Mutating a nanobody against an ABM domain-containing protein

The target is an ABM domain-containing protein from Actinomycetes.

Target sequence: MTDNNLDDELCVWTYWVRLDREDEFRRLLAQHWPTLRRLGFVLDEEPMVLRSVEDPPVYVEIFTWASEGMRPAHNHPDVIPIWEGLKALVEVRDEGRSVPGMSFPFYRRIQLQEN

Starting nanobody, numbered sequentially along the chain: QVQLQESGGGLVQSGGSLRLSCAASRNILRFYEMGWYRQAPGNQRELVASISFLGDINYVDSVKGRFTISRDIAENTVYLQMNSLNPEDTAVYYCKGELWEGGTEVDYWGKGTQVTVSS

Here is the predicted structure of the unmutated complex.
Amino acid sequence: MTDNNLDDELCVWTYWVRLDREDEFRRLLAQHWPTLRRLGFVLDEEPMVLRSVEDPPVYVEIFTWASEGMRPAHNHPDVIPIWEGLKALVEVRDEGRSVPGMSFPFYRRIQLQEN
Amino acid sequence: QVQLQESGGGLVQSGGSLRLSCAASRNILRFYEMGWYRQAPGNQRELVASISFLGDINYVDSVKGRFTISRDIAENTVYLQMNSLNPEDTAVYYCKGELWEGGTEVDYWGKGTQVTVSS
Repeated sequence: MTDNNLDDELCVWTYWVRLDREDEFRRLLAQHWPTLRRLGFVLDEEPMVLRSVEDPPVYVEIFTWASEGMRPAHNHPDVIPIWEGLKALVEVRDEGRSVPGMSFPFYRRIQLQEN
Repeated sequence: QVQLQESGGGLVQSGGSLRLSCAASRNILRFYEMGWYRQAPGNQRELVASISFLGDINYVDSVKGRFTISRDIAENTVYLQMNSLNPEDTAVYYCKGELWEGGTEVDYWGKGTQVTVSS
């Protein structure tokens, strides 16, 4: 396991969840990171999972891929059904988006100077 | 700074086949979607085929059954296999990658590759 103290890449998965499908979404999302962790595809740092304060619901799942975890996840029989299920529970809210109801941006962790 | 480089275009007779490649300078799994667009002279650029981060594929109706988009994740390359070409497919074909970067949606385009189908 690589020791990453600074500048780690975090992926920020965002889900625009269908109104009234949140219970099903939460149950499926609860399987997502633990499955990836069991397979060794993500770092052993528990994810941050957030829901928007206001409706319509937006969920955010923040975690870090293991160095070589992202590629095998895309072919794994335990992962693919979870992703297909999550995709079925989201909706498009921005006509300009090419990936309906989800996004997967990456951010780098940075350290700010102390005063 | 992503670079996309198309190759595989050329001149082909009607009924022929070509395979286009788009090599990316970055891991293609960072893109929400990658795709092929085409532009014939005097027309607007139009979507031909796309593949999402999760592997969802879309085609414009005029190419369904004739064109196949695919990707090689290990080689950071997206392909367009074009079969049963007809003169109406003549255009410059562009590779596009769409990603969310630094809080902004960013589109990257290749320079294009010419496909010419003779009757």

All structures and effects here are computed, not measured, and come from comparing predicted interfaces.

Step 1. What does D56Y, in CDR2 of the binder, do to the starting design?

Result: Predicted binding is about unchanged, so the starting design remains the baseline. Asp56 forms a salt bridge with target Lys87 but also lies near the negative charge of target Glu84. Tyrosine gives up both and rests against target Pro100, so the changes may roughly cancel.

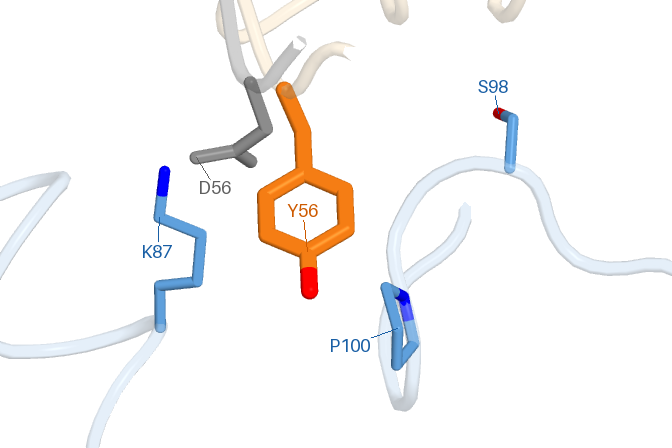
D56Y, with the old side chain in gray, the new one in orange, and target Lys87, Ser98 and Pro100 in blue. In every panel, a dashed line is a polar contact in that particular model; the text follows the consensus of the predictions, so the two can differ.

Step 2. What happens when L54S and D56E are made together in CDR2?

Result: The pair is predicted to be harmful and is dropped. Leu54 sits against target Trp83, Met102 and Phe104, whereas the variant cannot be placed reliably on the target. Small, polar serine probably suits that hydrophobic patch poorly, though the longer acid at position 56 may also contribute.

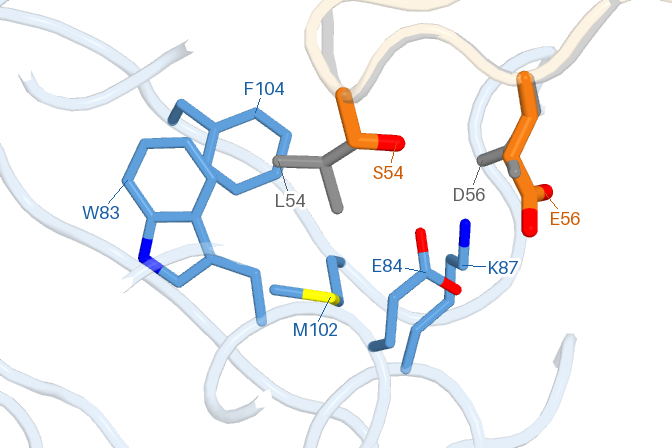
L54S and D56E laid onto the earlier design's pose, with target Trp83, Glu84, Lys87, Met102 and Phe104.

Step 3. How does the design respond to N27D, which adds a negative charge to CDR1?

Result: The mutation is predicted to be harmless, and the baseline stays. Asn27 only grazes target Met70 and Arg71, while aspartate forms a salt bridge with that arginine. A charge pair at the edge of an interface may earn little because water competes for both partners.

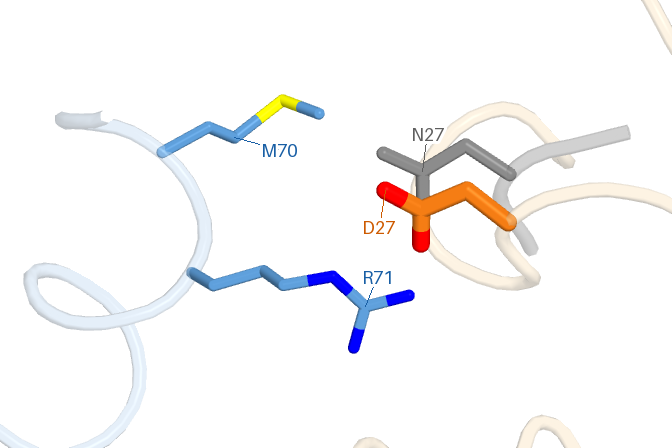
N27D beside target Met70 and Arg71.

Step 4. What follows from combining L29E and R30L in CDR1?

Result: Predicted binding is reduced, and neither mutation is kept. In the baseline, Leu29 lies against target Met70, Arg71 and His74, and Arg30 pairs with target Glu9 while leaning on Phe106. The variant has no dependable modelled position. Putting a charge on a nonpolar contact and removing a salt bridge could each explain the loss.

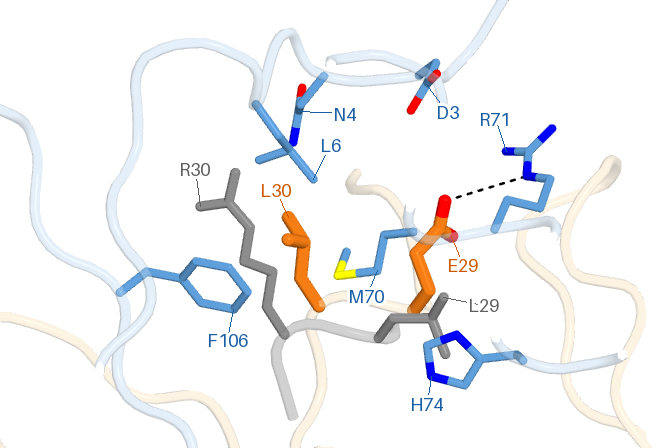
L29E and R30L, with target residues including Met70, Arg71, His74 and Phe106.

Step 5. What is the effect of E33N, a shorter, neutral side chain in CDR1?

Result: There is no clear predicted change, and the baseline stands. Glu33 touches target Ser98 and hydrogen-bonds to it. Asparagine keeps the contact without the bond, which suggests that this bond contributes little.

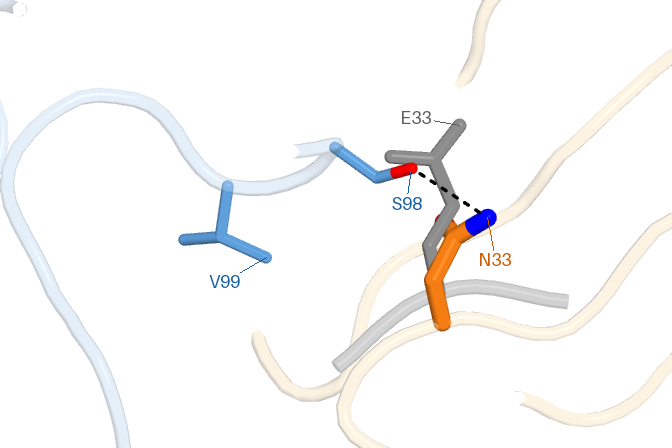
E33N near target Ser98 and Val99.

Step 6. What does exchanging aromatic side chains with W100Y do in CDR3?

Result: Predicted binding is essentially unchanged, so tryptophan stays. The binder's Trp100 rests on target Pro105, and tyrosine touches both Pro105 and Ser103. Either ring seems to serve this surface about equally.

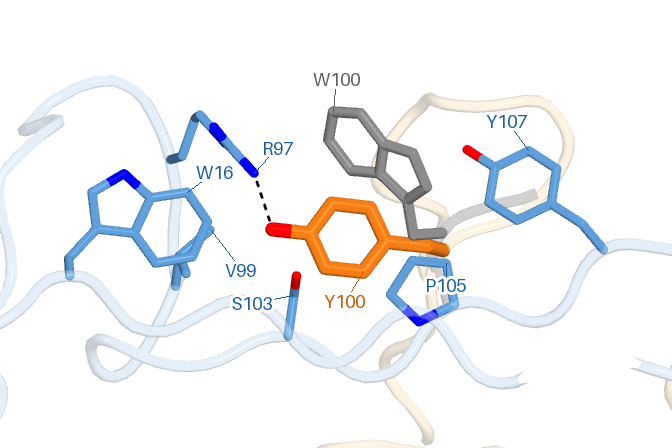
W100Y, with target residues including Arg97, Ser103, Pro105 and Tyr107.

Step 7. How does Y32T, which puts a small polar residue in CDR1, fare?

Result: It is predicted to be helpful and enters the baseline. Tyr32 lies against target Val99 and Phe104, whereas threonine only brushes Ser98 and Val99. These contacts do not explain the gain. One possibility is that the bulky ring hinders the fit against this target loop.

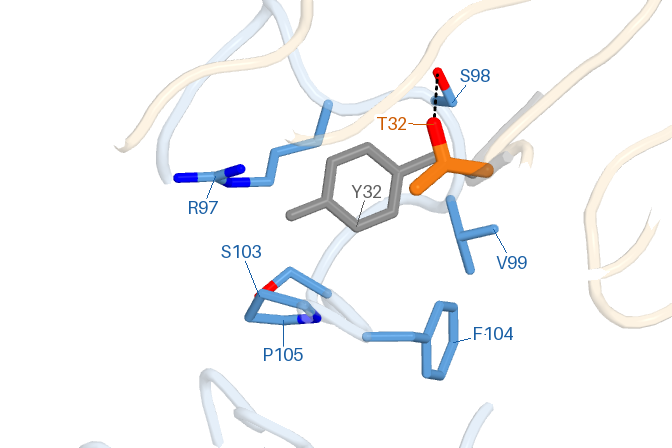
Y32T, with target residues including Ser98, Val99 and Phe104.

Step 8. With Thr32 in place, what does R30S do in the same loop?

Result: It brings a predicted loss, and arginine is retained. Serine is uncharged and much shorter, so it is unlikely to replace the salt bridge to target Glu9 or the contact with Phe106. The variant's placement is uncertain, but this single mutation indicates that the binder's Arg30 matters in its own right.

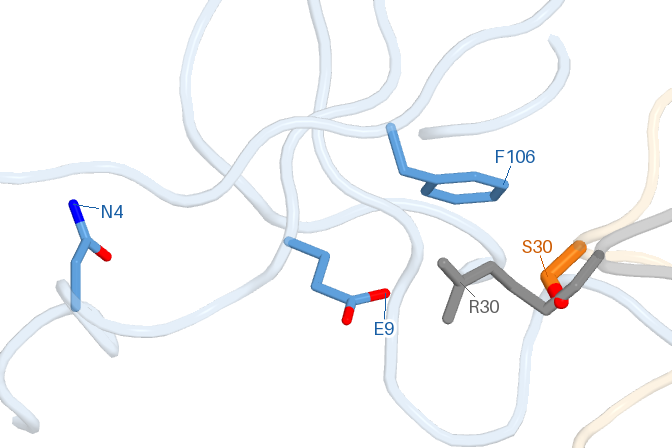
R30S with target Asn4, Glu9 and Phe106.

Step 9. What comes of pairing R30Q in CDR1 with W100L in CDR3?

Result: Predicted binding is reduced, and the pair is set aside. Gln30 still touches target Phe106, but its link to Glu9 is now a hydrogen bond instead of a salt bridge. Leu100 stays on target Pro105 and adds a backbone hydrogen bond with Phe106. Hydrogen bonds also appear from binder Asn76 to target Arg71 and from the backbone of binder Gly103 to target Tyr107. The missing charge pair may outweigh these additions, although the two mutations cannot be separated here.

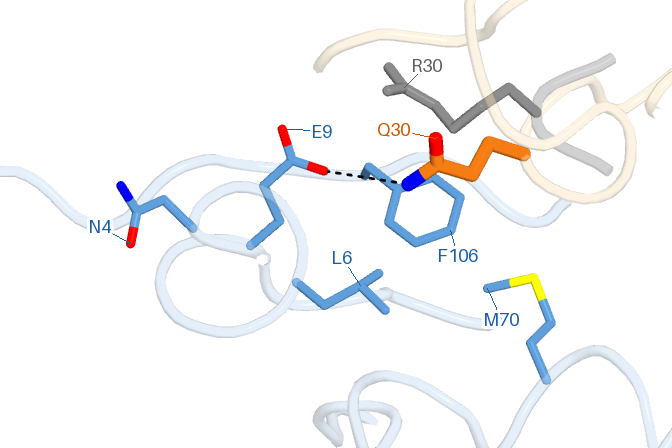
R30Q, with target residues including Glu9, Met70 and Phe106.

Step 10. What happens when L54F places an aromatic ring in CDR2?

Result: Predicted binding is improved, and the mutation is carried forward. In the baseline, Leu54 touches target Trp83, Lys87, Met102 and Phe104. Phenylalanine keeps these and also reaches Trp13 and Val99, apparently filling the hydrophobic pocket more completely. Elsewhere, binder Thr32, Phe53 and Glu105 settle against target Phe104, Trp83 and Arg97, respectively.

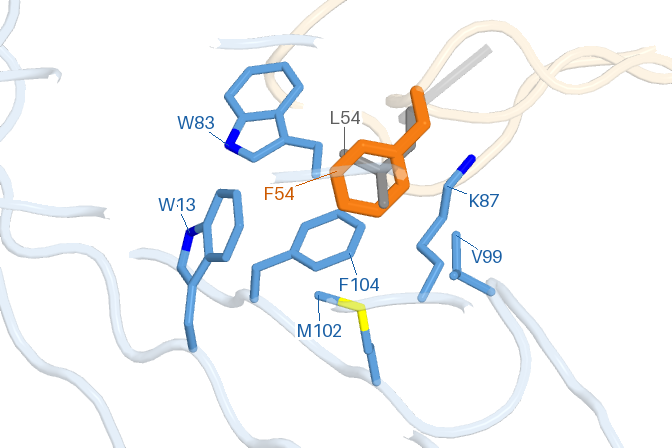
L54F among target Trp13, Trp83, Lys87, Val99, Met102 and Phe104.

Step 11. What does W100D, trading a large ring for a short acid, do in CDR3?

Result: It gives a predicted gain and joins the baseline. Trp100 lies against target Ser103 and Pro105. Aspartate keeps the Pro105 contact, forms a salt bridge with target Arg97, and hydrogen-bonds to Ser103 and the backbone of Phe104. The backbone of binder Gly103 also bonds to Arg97. This part of the target seems to reward matched charge and hydrogen bonding more than bulk.

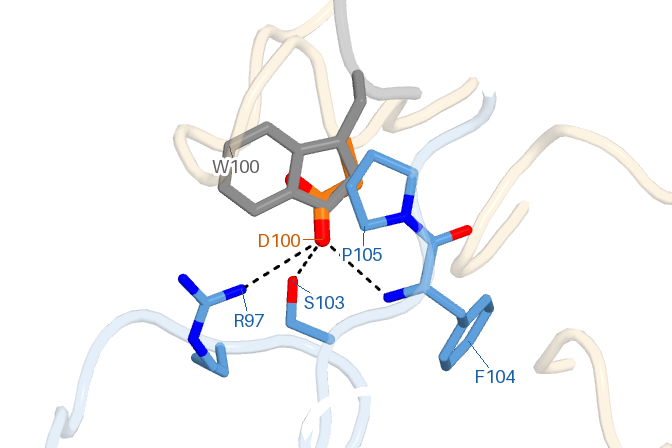
W100D with target Arg97, Ser103, Phe104 and Pro105.

Step 12. How do E33A in CDR1 and E101I in CDR3 fare together?

Result: The pair is predicted to be helpful, and both are kept. Glu33 rests against target Ser98, which alanine hardly reaches, and binder position 101 makes no consistent target contact before or after. The contacts offer no explanation, and neither mutation can be credited alone.

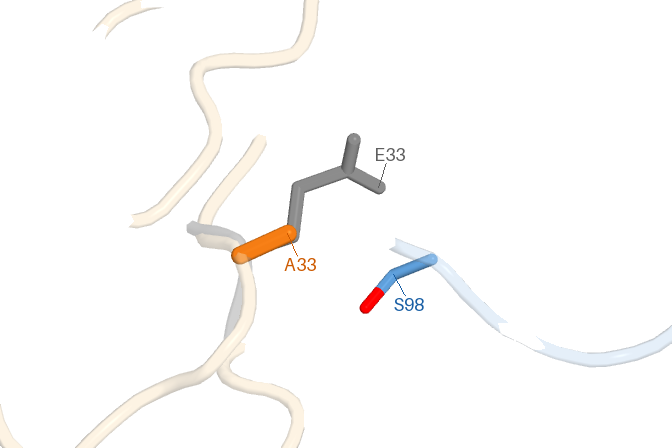
E33A beside target Ser98.

Step 13. What is the effect of lengthening an amide in CDR1 with N27Q?

Result: It is predicted to be harmless but is not adopted. Asn27 skims target Met70 and Arg71, and glutamine skims only Met70. Together with N27D, this suggests a peripheral, tolerant position.

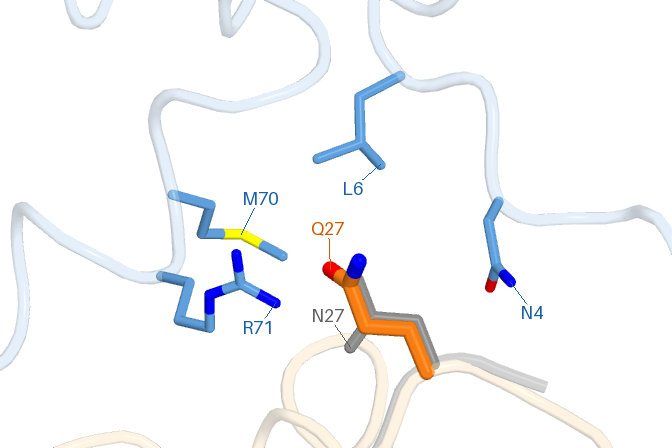
N27Q with target Asn4, Leu6, Met70 and Arg71.

Step 14. What happens when F54W enlarges the ring in CDR2?

Result: There is a large predicted loss, so Phe54 stays. Tryptophan still touches target Trp13, Trp83, Lys87, Val99 and Met102, but not Phe104. The neighbouring binder residue Phe53 loses its backbone hydrogen bond to target His74 and its contact with Trp83. Binder Asp56 is no longer close to the like charge of target Glu84, which evidently does not compensate. The larger ring probably displaces the loop.

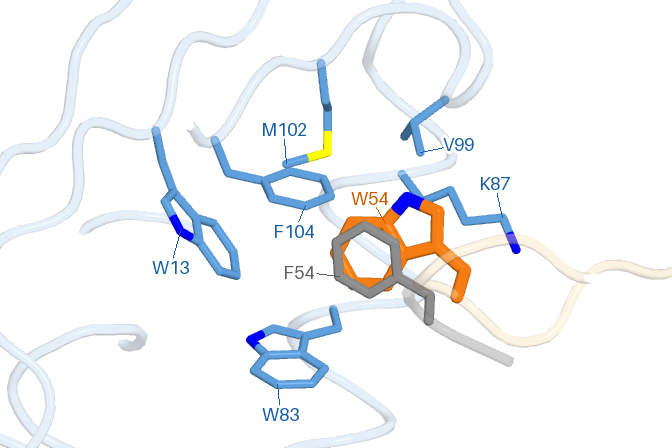
F54W among target Trp13, Trp83, Lys87, Val99, Met102 and Phe104.

Step 15. What follows from S52V in CDR2 combined with D100N in CDR3?

Result: The combination is predicted to be harmful and is discarded. Ser52 just reaches target Val99, while valine sits against Ser98 and Val99. Asn100 keeps the contact with target Pro105 but loses the salt bridge to Arg97 and the hydrogen bonds to Ser103 and Phe104. Binder Gly103 loses its bond to target Arg97, and binder Thr32 trades target Ser98 and Phe104 for Val99. The disrupted polar network is a plausible cause, though valine may share responsibility.

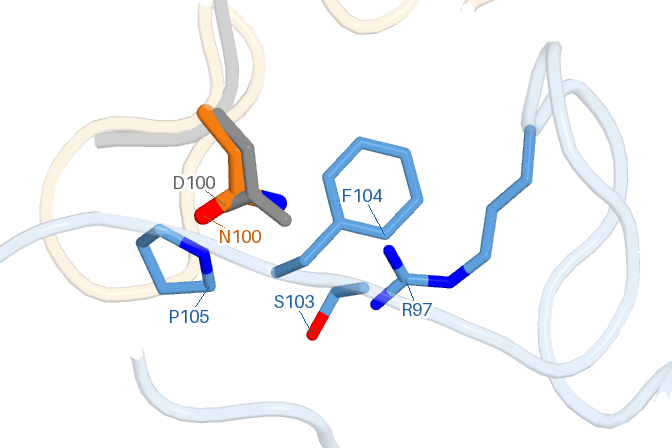
D100N with target Arg97, Ser103, Phe104 and Pro105.

Step 16. What does adding a side chain to CDR3 with G102F do?

Result: Predicted binding is reduced, and glycine remains. Gly102 lightly touches target Pro105 and Tyr107, and phenylalanine makes fuller contact with Tyr107. That does not account for the loss, but the loop may need a backbone shape that glycine adopts more easily.

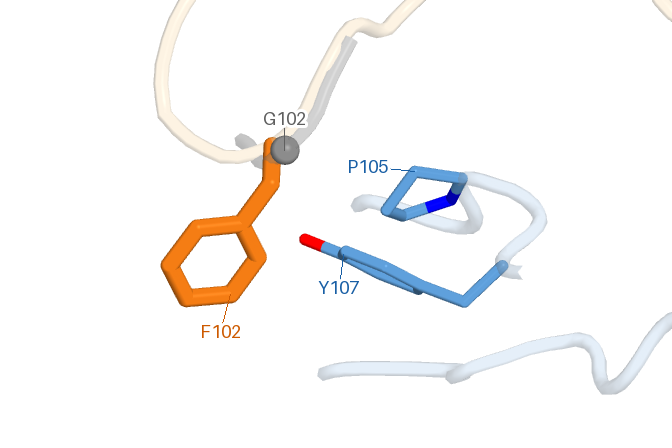
G102F near target Pro105 and Tyr107.

Step 17. How does the design respond to F54E, which puts an acid in CDR2?

Result: Predicted binding is greatly reduced, and the baseline holds. Phe54 nestles among target Trp13, Trp83, Lys87, Val99, Met102 and Phe104, while the glutamate variant yields no trustworthy arrangement. Losing the ring and burying a charge in this mostly nonpolar pocket is likely to be costly, even with Lys87 nearby.

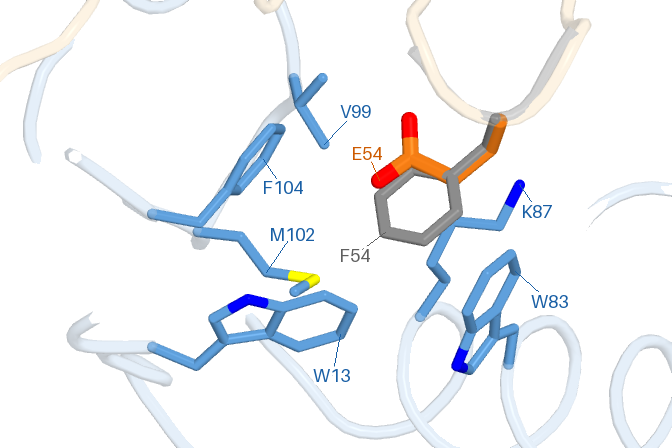
F54E laid onto the earlier design's pose, with target Trp13, Trp83, Lys87, Val99, Met102 and Phe104.

Step 18. What does F54L, a return to the starting residue, do in the present baseline?

Result: It is predicted to be harmful and is not kept. Leucine touches target Trp83, Lys87, Met102 and Phe104 but falls short of Trp13 and Val99, and binder Phe53 loses its contact with target Trp83. This mirrors step 10 and supports the idea that phenylalanine fills the pocket better.

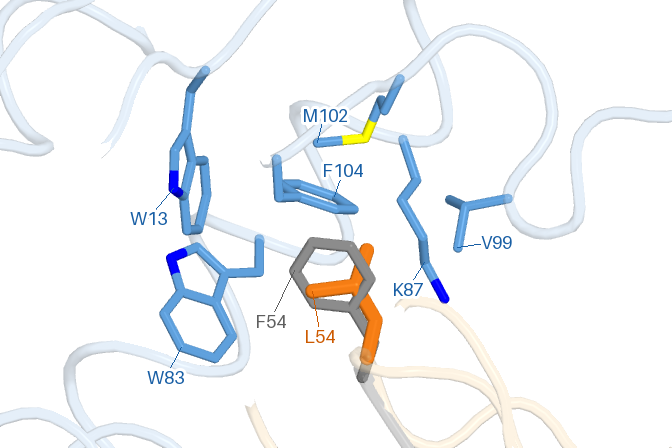
F54L among target Trp13, Trp83, Lys87, Val99, Met102 and Phe104.

The best design overall is the baseline from step 12. It carries Y32T, E33A, L54F, W100D and E101I, and its predicted binding is greatly improved over the start, with a confidently modelled interface.

Final sequence: QVQLQESGGGLVQSGGSLRLSCAASRNILRFTAMGWYRQAPGNQRELVASISFFGDINYVDSVKGRFTISRDIAENTVYLQMNSLNPEDTAVYYCKGELDIGGTEVDYWGKGTQVTVSS

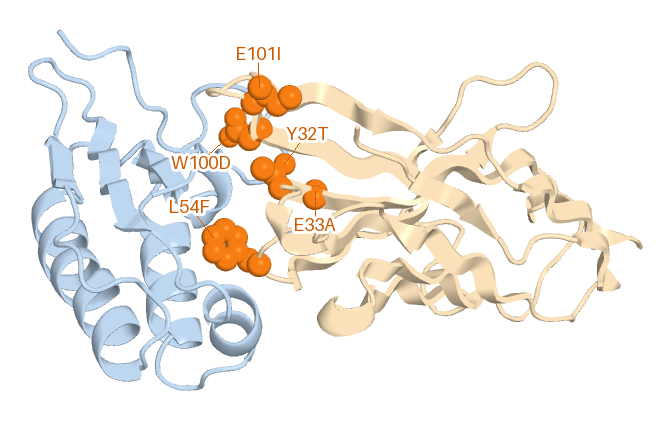
The final complex, with the target in pale blue, the binder in pale orange and the side chains that differ from the start as orange spheres.

The predictions favor a hydrophobic centre in CDR2. Binder Phe54 fills the pocket around target Trp13, Trp83 and Phe104, while Phe53 shares that surface and bonds through its backbone to target His74. Size matters at position 54: leucine does less well, and tryptophan, like charged glutamate, does far worse. Binder Leu29 and framework Ile73 cover target Arg71 and His74, although the importance of these two and of Phe53 is inferred mainly from their contacts.

Around this centre, the predictions favor complementary charges: arginine at binder position 30 for target Glu9, and aspartate at 100, which joins binder Glu105 in engaging target Arg97 and hydrogen-bonds to the adjoining loop. They also prefer threonine to tyrosine at binder position 32 and glycine to phenylalanine at 102, with Ala33 and Ile101 supported only as a pair. Positions 27 and 56 tolerate the single mutations tried. The changes to avoid are removing Arg30, overfilling the pocket or putting a charge in it, and disturbing the polar network around Asp100.